# A nanobody against the strands and loops of an E3 ubiquitin ligase

A protein surface that mixes charged and oily side chains is awkward to cover, because a binder must shield the nonpolar patches without leaving nearby charges unpartnered. This site on an E3 ubiquitin-protein ligase poses that problem, with arginines scattered among aliphatic, aromatic and hydroxyl groups on strands and loops.

Target sequence: MANDSCCICLDDFSSTLHDVKELKCKHKFHVHCIEQALKQKSFCPMCNTPVGAPCGNQPIGGRMTWSMNNRIHLPGYDNFGAIVIRYSFSGGTQQHNHPHPGQRYSGTTRIAYLPDSHEGQEVLALLTRAFDARLIFTVGRSITSGRDNQITWNDIHHKTRTHGGAHGYGYPDPEYLKRVKEDLRAKGIY

Starting nanobody: QVQLVESGGGVVQAGGSLRLSCAASGSIDDANILAWYRQAPGNVRRLVAAIEVLTGYTNYEDSVRGRFTISRDNAENTVSLQMNSLKPEDTAIYYCNVQFGNPGDPNPIDSWGQGTQVTVSS

All structures and effects described here are predictions, and none rests on a binding measurement. Numbering runs sequentially along each chain and follows no antibody scheme. Each step makes substitutions in the parent sequence, the best design up to that point. Residues belong to the binder unless marked as the target's.

At the outset, the nanobody's framework lies along target residues R104 to T108. Its CDR1 and CDR2 loops meet target I111 and R86, while CDR3 reaches target R110, T144 and W153.

## The three CDR loops

Step 1. Applied to this binder, N32Y+E52D+G104Q is predicted to be highly detrimental to binding. In the parent, N32 of CDR1 rests on target I111, E52 of CDR2 forms a salt bridge with target R86, and G104 of CDR3 grazes target Y169. The variant cannot be placed reliably. Aspartate may be too short to preserve the bridge, but any of the three substitutions could be responsible.

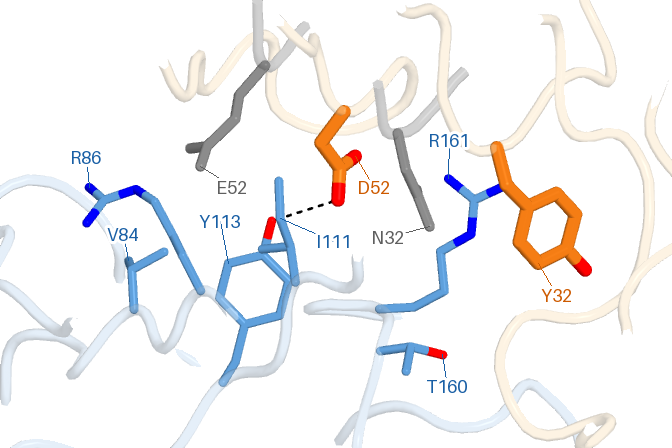
E52D and N32Y near target R86, I111 and Y113, with old side chains gray, new ones orange and target residues blue. Throughout, dashed lines are the polar contacts of just the one model drawn; some don't hold up in repeat predictions, and the text doesn't count them.

Step 2. In the models, D105S appears to boost binding, and it enters the parent sequence. Aspartate and serine at this CDR3 position both hydrogen-bond to target T144, while L54 loses contact with target Y113. Serine may make the bond at a lower cost, since a hydroxyl sheds water more easily than a carboxylate.

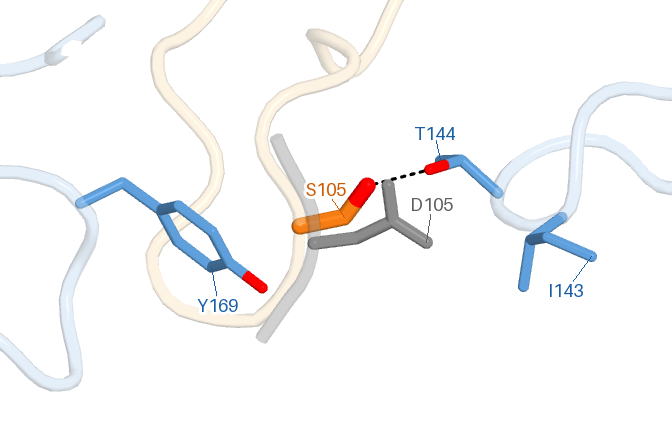
D105S beside target I143, T144 and Y169.

Step 3. The computed verdict on Y57F is a roughly equivalent binder, so the parent stays. Either ring at this CDR2 position lies against target R86, suggesting that the tyrosine hydroxyl adds little. A framework salt bridge from D62 to target R63 disappears without evident penalty.

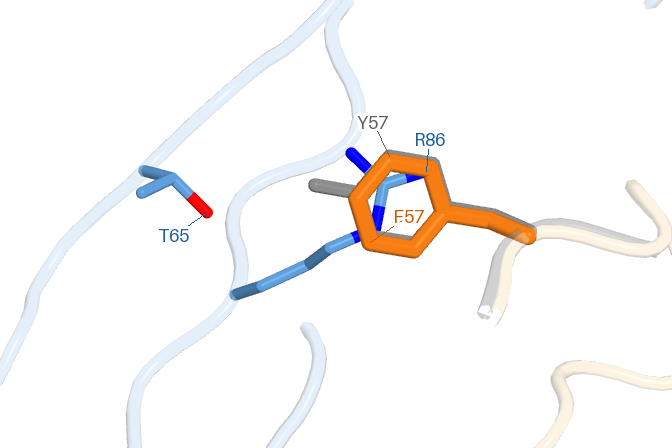
Y57F with target T65 and R86.

Step 4. N32F+N107S+P108R is expected to weaken the complex greatly, and no dependable binding mode emerges. The parent has N32 against target I111, N107 loosely near target S142 and W153, and P108 against target R110. Arginine at 108 would bring like charges together, a plausible but unisolated cause.

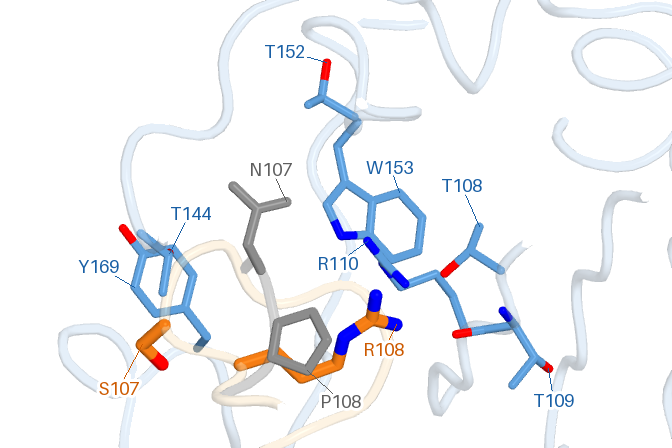
P108R and N107S near target R110, T144 and W153, with the variant laid onto the earlier design's pose.

## CDR3 and its surroundings

Step 5. The P106M change seems to hurt predicted binding and is dropped. Proline nestles against target W153 and Y169, whereas methionine here keeps only the backbone hydrogen bond to target W153. Elsewhere, N32 bonds to the backbone of target T160 and L54 regains target Y113, but the D62 bridge is lost and R45 approaches the like-charged target R147. The flexible side chain apparently fails to replace proline's aromatic contacts in this parent.

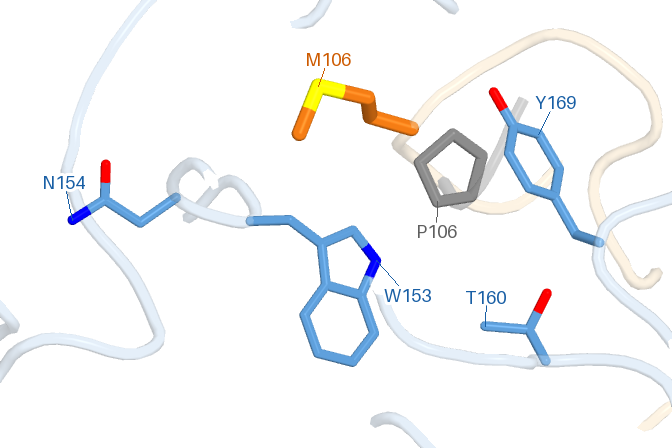
P106M among target W153, N154, T160 and Y169.

Step 6. T55V+N107G is predicted to be very damaging to binding. T55 of CDR2 only brushes target N69, I72 and R86, and N107 is just as loosely engaged near target R110. Such light contacts do not explain why the variant has no trustworthy placement, although glycine might loosen CDR3.

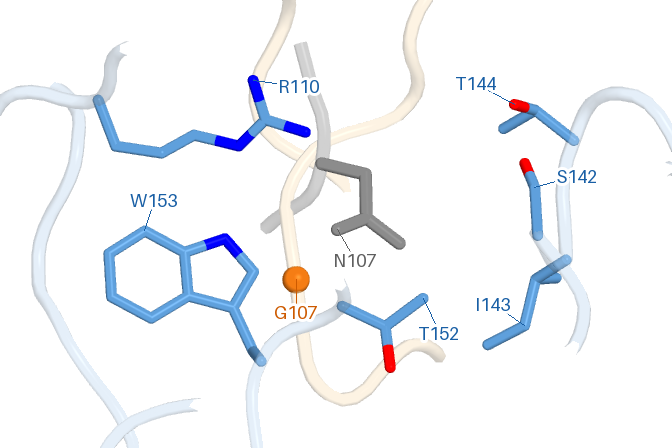
N107G near target R110, S142, T144 and W153.

Step 7. By calculation, D29S+N32E+N107D appears to improve binding, and all three are carried forward. Position 29 makes no steady contact before or after. E32 gives up asparagine's close fit to target I111 for glancing contacts that include target R161, and D107 remains loosely near target R110. The D62 bridge is lost. The new acids may complement those arginines at a distance, but no substitution can be credited alone.

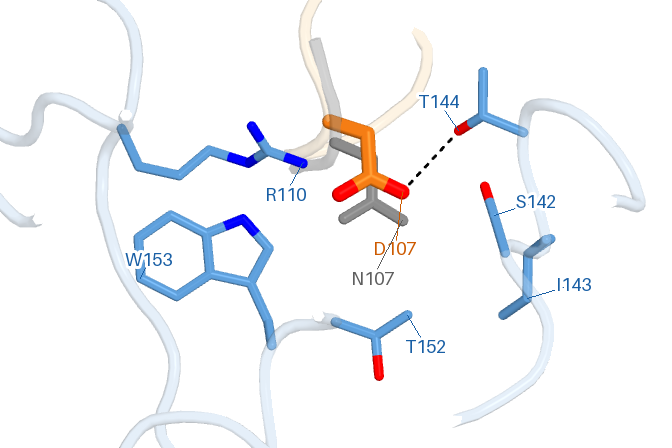
N107D near target R110, S142 and T144.

Step 8. The predicted verdict on G104R+P106E is a comparable binder, leaving the parent in place. Arginine, like glycine, only skims target Y169. E106 preserves proline's contacts with target W153 and Y169, reaches target H157 and hydrogen-bonds to the backbone of target H158, while the D62 bridge returns. A longer side chain evidently fits at 106, though the extra contacts bring this pair no net gain.

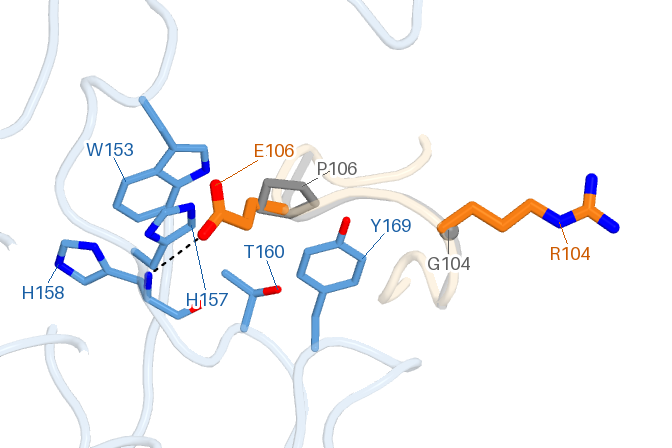
P106E and G104R with target W153, H157, H158 and Y169.

## The CDR3 contacts with target R110 and T144

Step 9. P108Y is expected to weaken the complex severely. Proline sits snugly against target R110, but tyrosine loses that contact and merely brushes target I111, T144, T160 and R161. Renewed contact between L54 and target Y113 does not compensate. Proline's compact ring probably both fits the spot and holds the loop in shape.

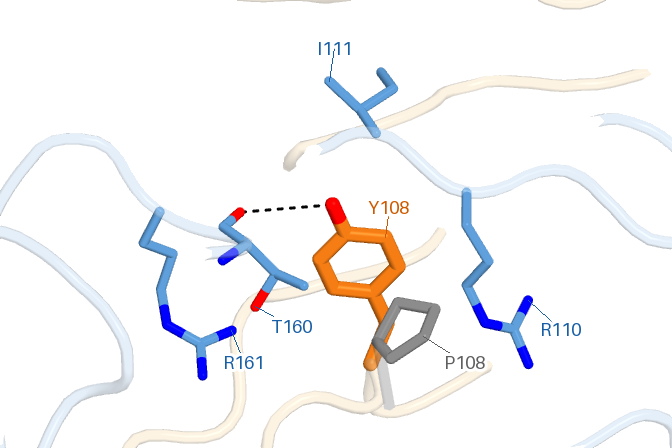
P108Y near target R110, I111, T160 and R161.

Step 10. The L34M+S105D+P108G change seems to do great harm to modelled binding. Position 34 of CDR1 still has no steady target contact, and D105 keeps the bond to target T144 while pressing closer to it. G108 loses the contact with target R110. New hydrogen bonds from E32 to target Y113 and from the D107 backbone to target R110 do not rescue the design. Losing proline is a likely cause, though undoing step 2 may contribute.

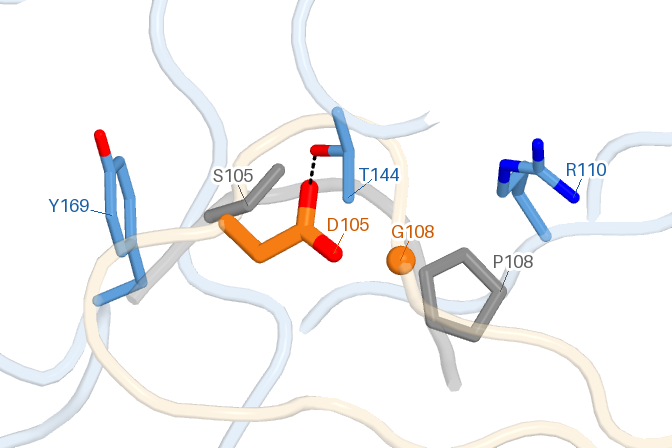
S105D and P108G with target R110, T144 and Y169.

Step 11. Y57F+P106R+D107S is predicted to be strongly detrimental to binding. F57 still meets target R86, and S107 settles against target S142. R106 has a backbone bond to target W153 but lacks proline's aromatic contacts, and S105 loses its bond to target T144, despite added contacts at I33, L54 and N102. Because Y57F alone was neutral, suspicion falls on the CDR3 pair, which makes the loop more positive near target R110.

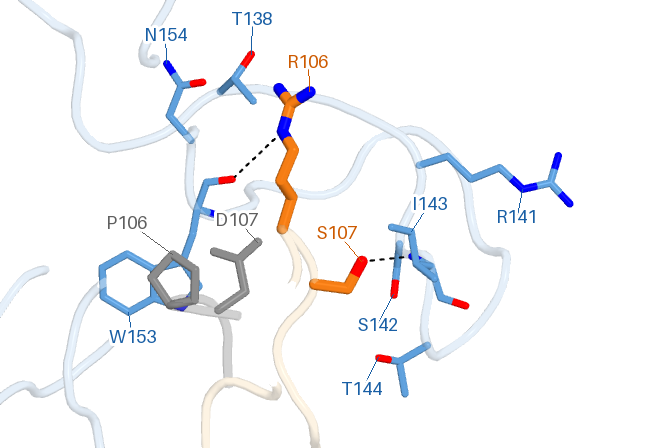
D107S and P106R near target S142, T144 and W153, with the old binder laid onto the new pose.

## The CDR3 tip and target Y169

Step 12. In the models, G104D+D110Q appears to strengthen binding, and both join the parent sequence. D104 grazes target Y169 as glycine did. Q110, at the base of CDR3, lightly touches target R110, where aspartate had no steady contact, and the D62 bridge re-forms. The pair moves a negative charge toward the loop's tip, but these small contact changes do not clearly explain the gain.

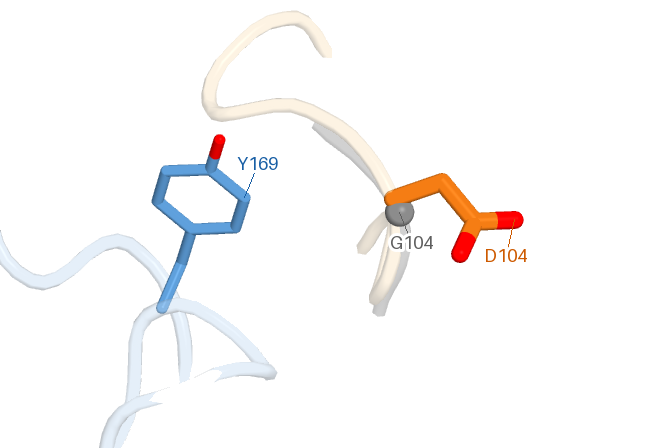
G104D beside target Y169.

Step 13. The computed verdict on P106M in this parent is an improved binder, and the substitution is kept. Methionine retains the backbone bond to target W153 and the contacts with target W153 and Y169, and it extends to target H157, H158 and T160. Framework V44 shifts from target G91 to target S106. The same substitution lost its aromatic contacts in step 5, so the changes adopted since then presumably let the loop present methionine differently.

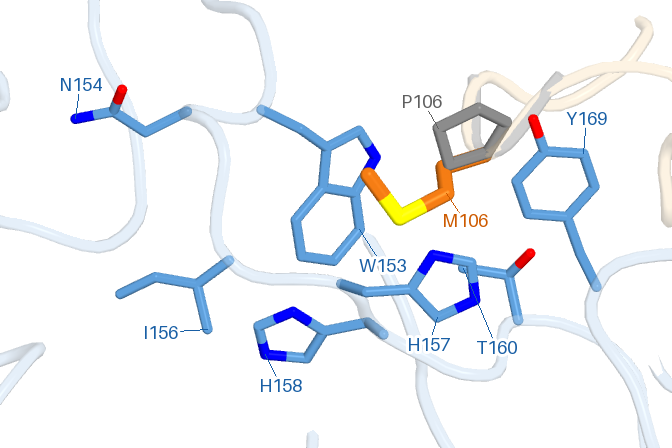
P106M among target W153, H157, H158, T160 and Y169.

## CDR2 and the flanks of CDR3

Step 14. Y57A+D107F is expected to destabilize the complex greatly, and the variant finds no convincing orientation. Alanine removes the ring that covers target R86. Phenylalanine puts bulk into a polar spot where D107 by now hydrogen-bonds to target S142. Either change could account for the loss.

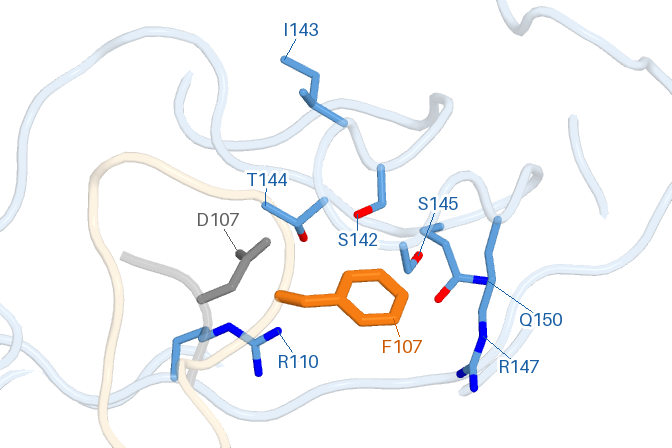
D107F near target R110, S142, T144 and R147.

Step 15. The E32N+N102D+S105D change seems to hurt predicted binding badly. N32 regains a close fit to target I111 and bonds to the backbone of target T160. D102, replacing a loosely engaged asparagine, forms a salt bridge with target R110 and hydrogen bonds to target W153 and T160. I33, L47 and F100 also gain contacts. However, D105 loses the bond to target T144, and M106 loses its hold on target W153 and H157. The new interactions appear to displace more valuable ones.

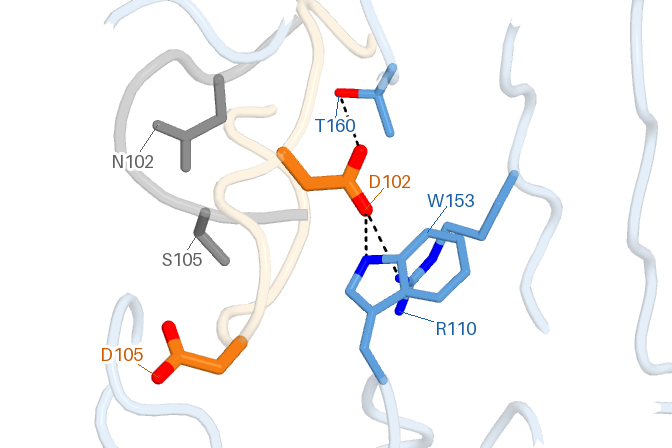
N102D and S105D with target R110, W153 and T160, with the old binder laid onto the new pose.

Step 16. L54Y+G101E+P108Y is predicted to be very unfavorable for binding, with no reliable model of the complex. In the parent, L54 of CDR2 leans on target I72, G101 brushes target R161, and P108 rests on target R110. P108Y was very costly alone in step 9 and may suffice here, so little can be said of the other two.

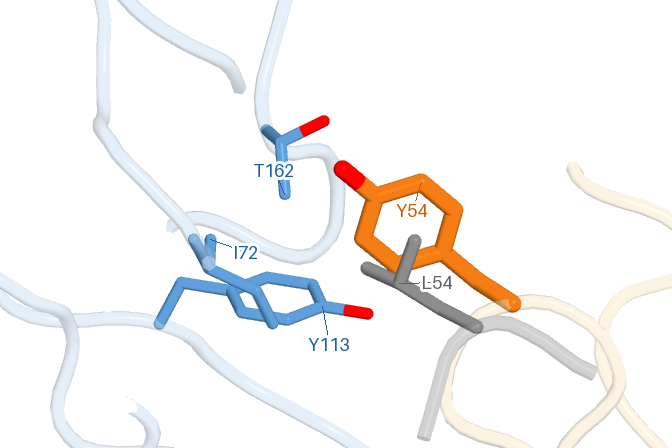
L54Y near target I72, Y113 and T162.

## The resulting interface

The best design is that of step 13, carrying D29S+N32E+G104D+D105S+P106M+N107D+D110Q. It is predicted to bind far better than the starting nanobody, and its interface is modelled with confidence.

Final sequence: QVQLVESGGGVVQAGGSLRLSCAASGSISDAEILAWYRQAPGNVRRLVAAIEVLTGYTNYEDSVRGRFTISRDNAENTVSLQMNSLKPEDTAIYYCNVQFGNPDSMDPIQSWGQGTQVTVSS

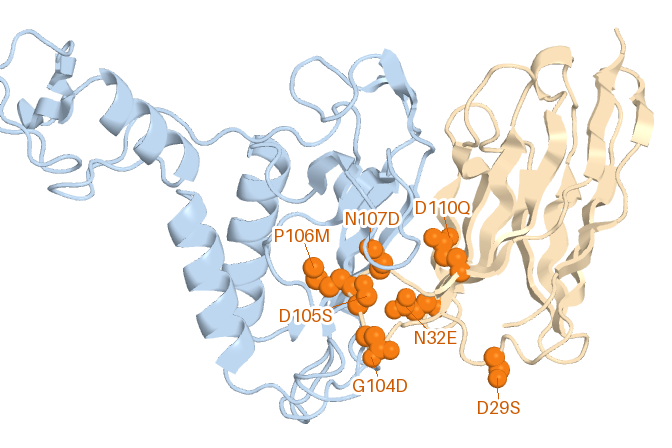
The whole final complex, with the target pale blue, the binder pale orange and side chains that differ from the start as orange spheres.

The predictions favor a binder anchored through CDR3 positions 105 to 108. These call for a small hydroxyl at 105 facing target T144, aspartate at 107 near target S142 and R110, and proline at 108 against target R110. Methionine is favored at 106, provided the surrounding sequence lets it lie among target W153, H157 and Y169.

Around this anchor, the models retain glutamate at 52 and an aromatic ring at 57 for target R86, with aliphatic side chains at 33 and 54 for target I111 and I72. The framework adds V44 against target R104 to S106 and backbone bonds from G42 and R45 to target R104 and G107. Of these supporting positions, only 57 was varied alone.

The predictions argue most firmly against replacing P108. On the weaker evidence of combined substitutions, they also disfavor removing the acid at 107, restoring aspartate at 105, and gaining new polar contacts at the expense of the grip on target W153 and T144.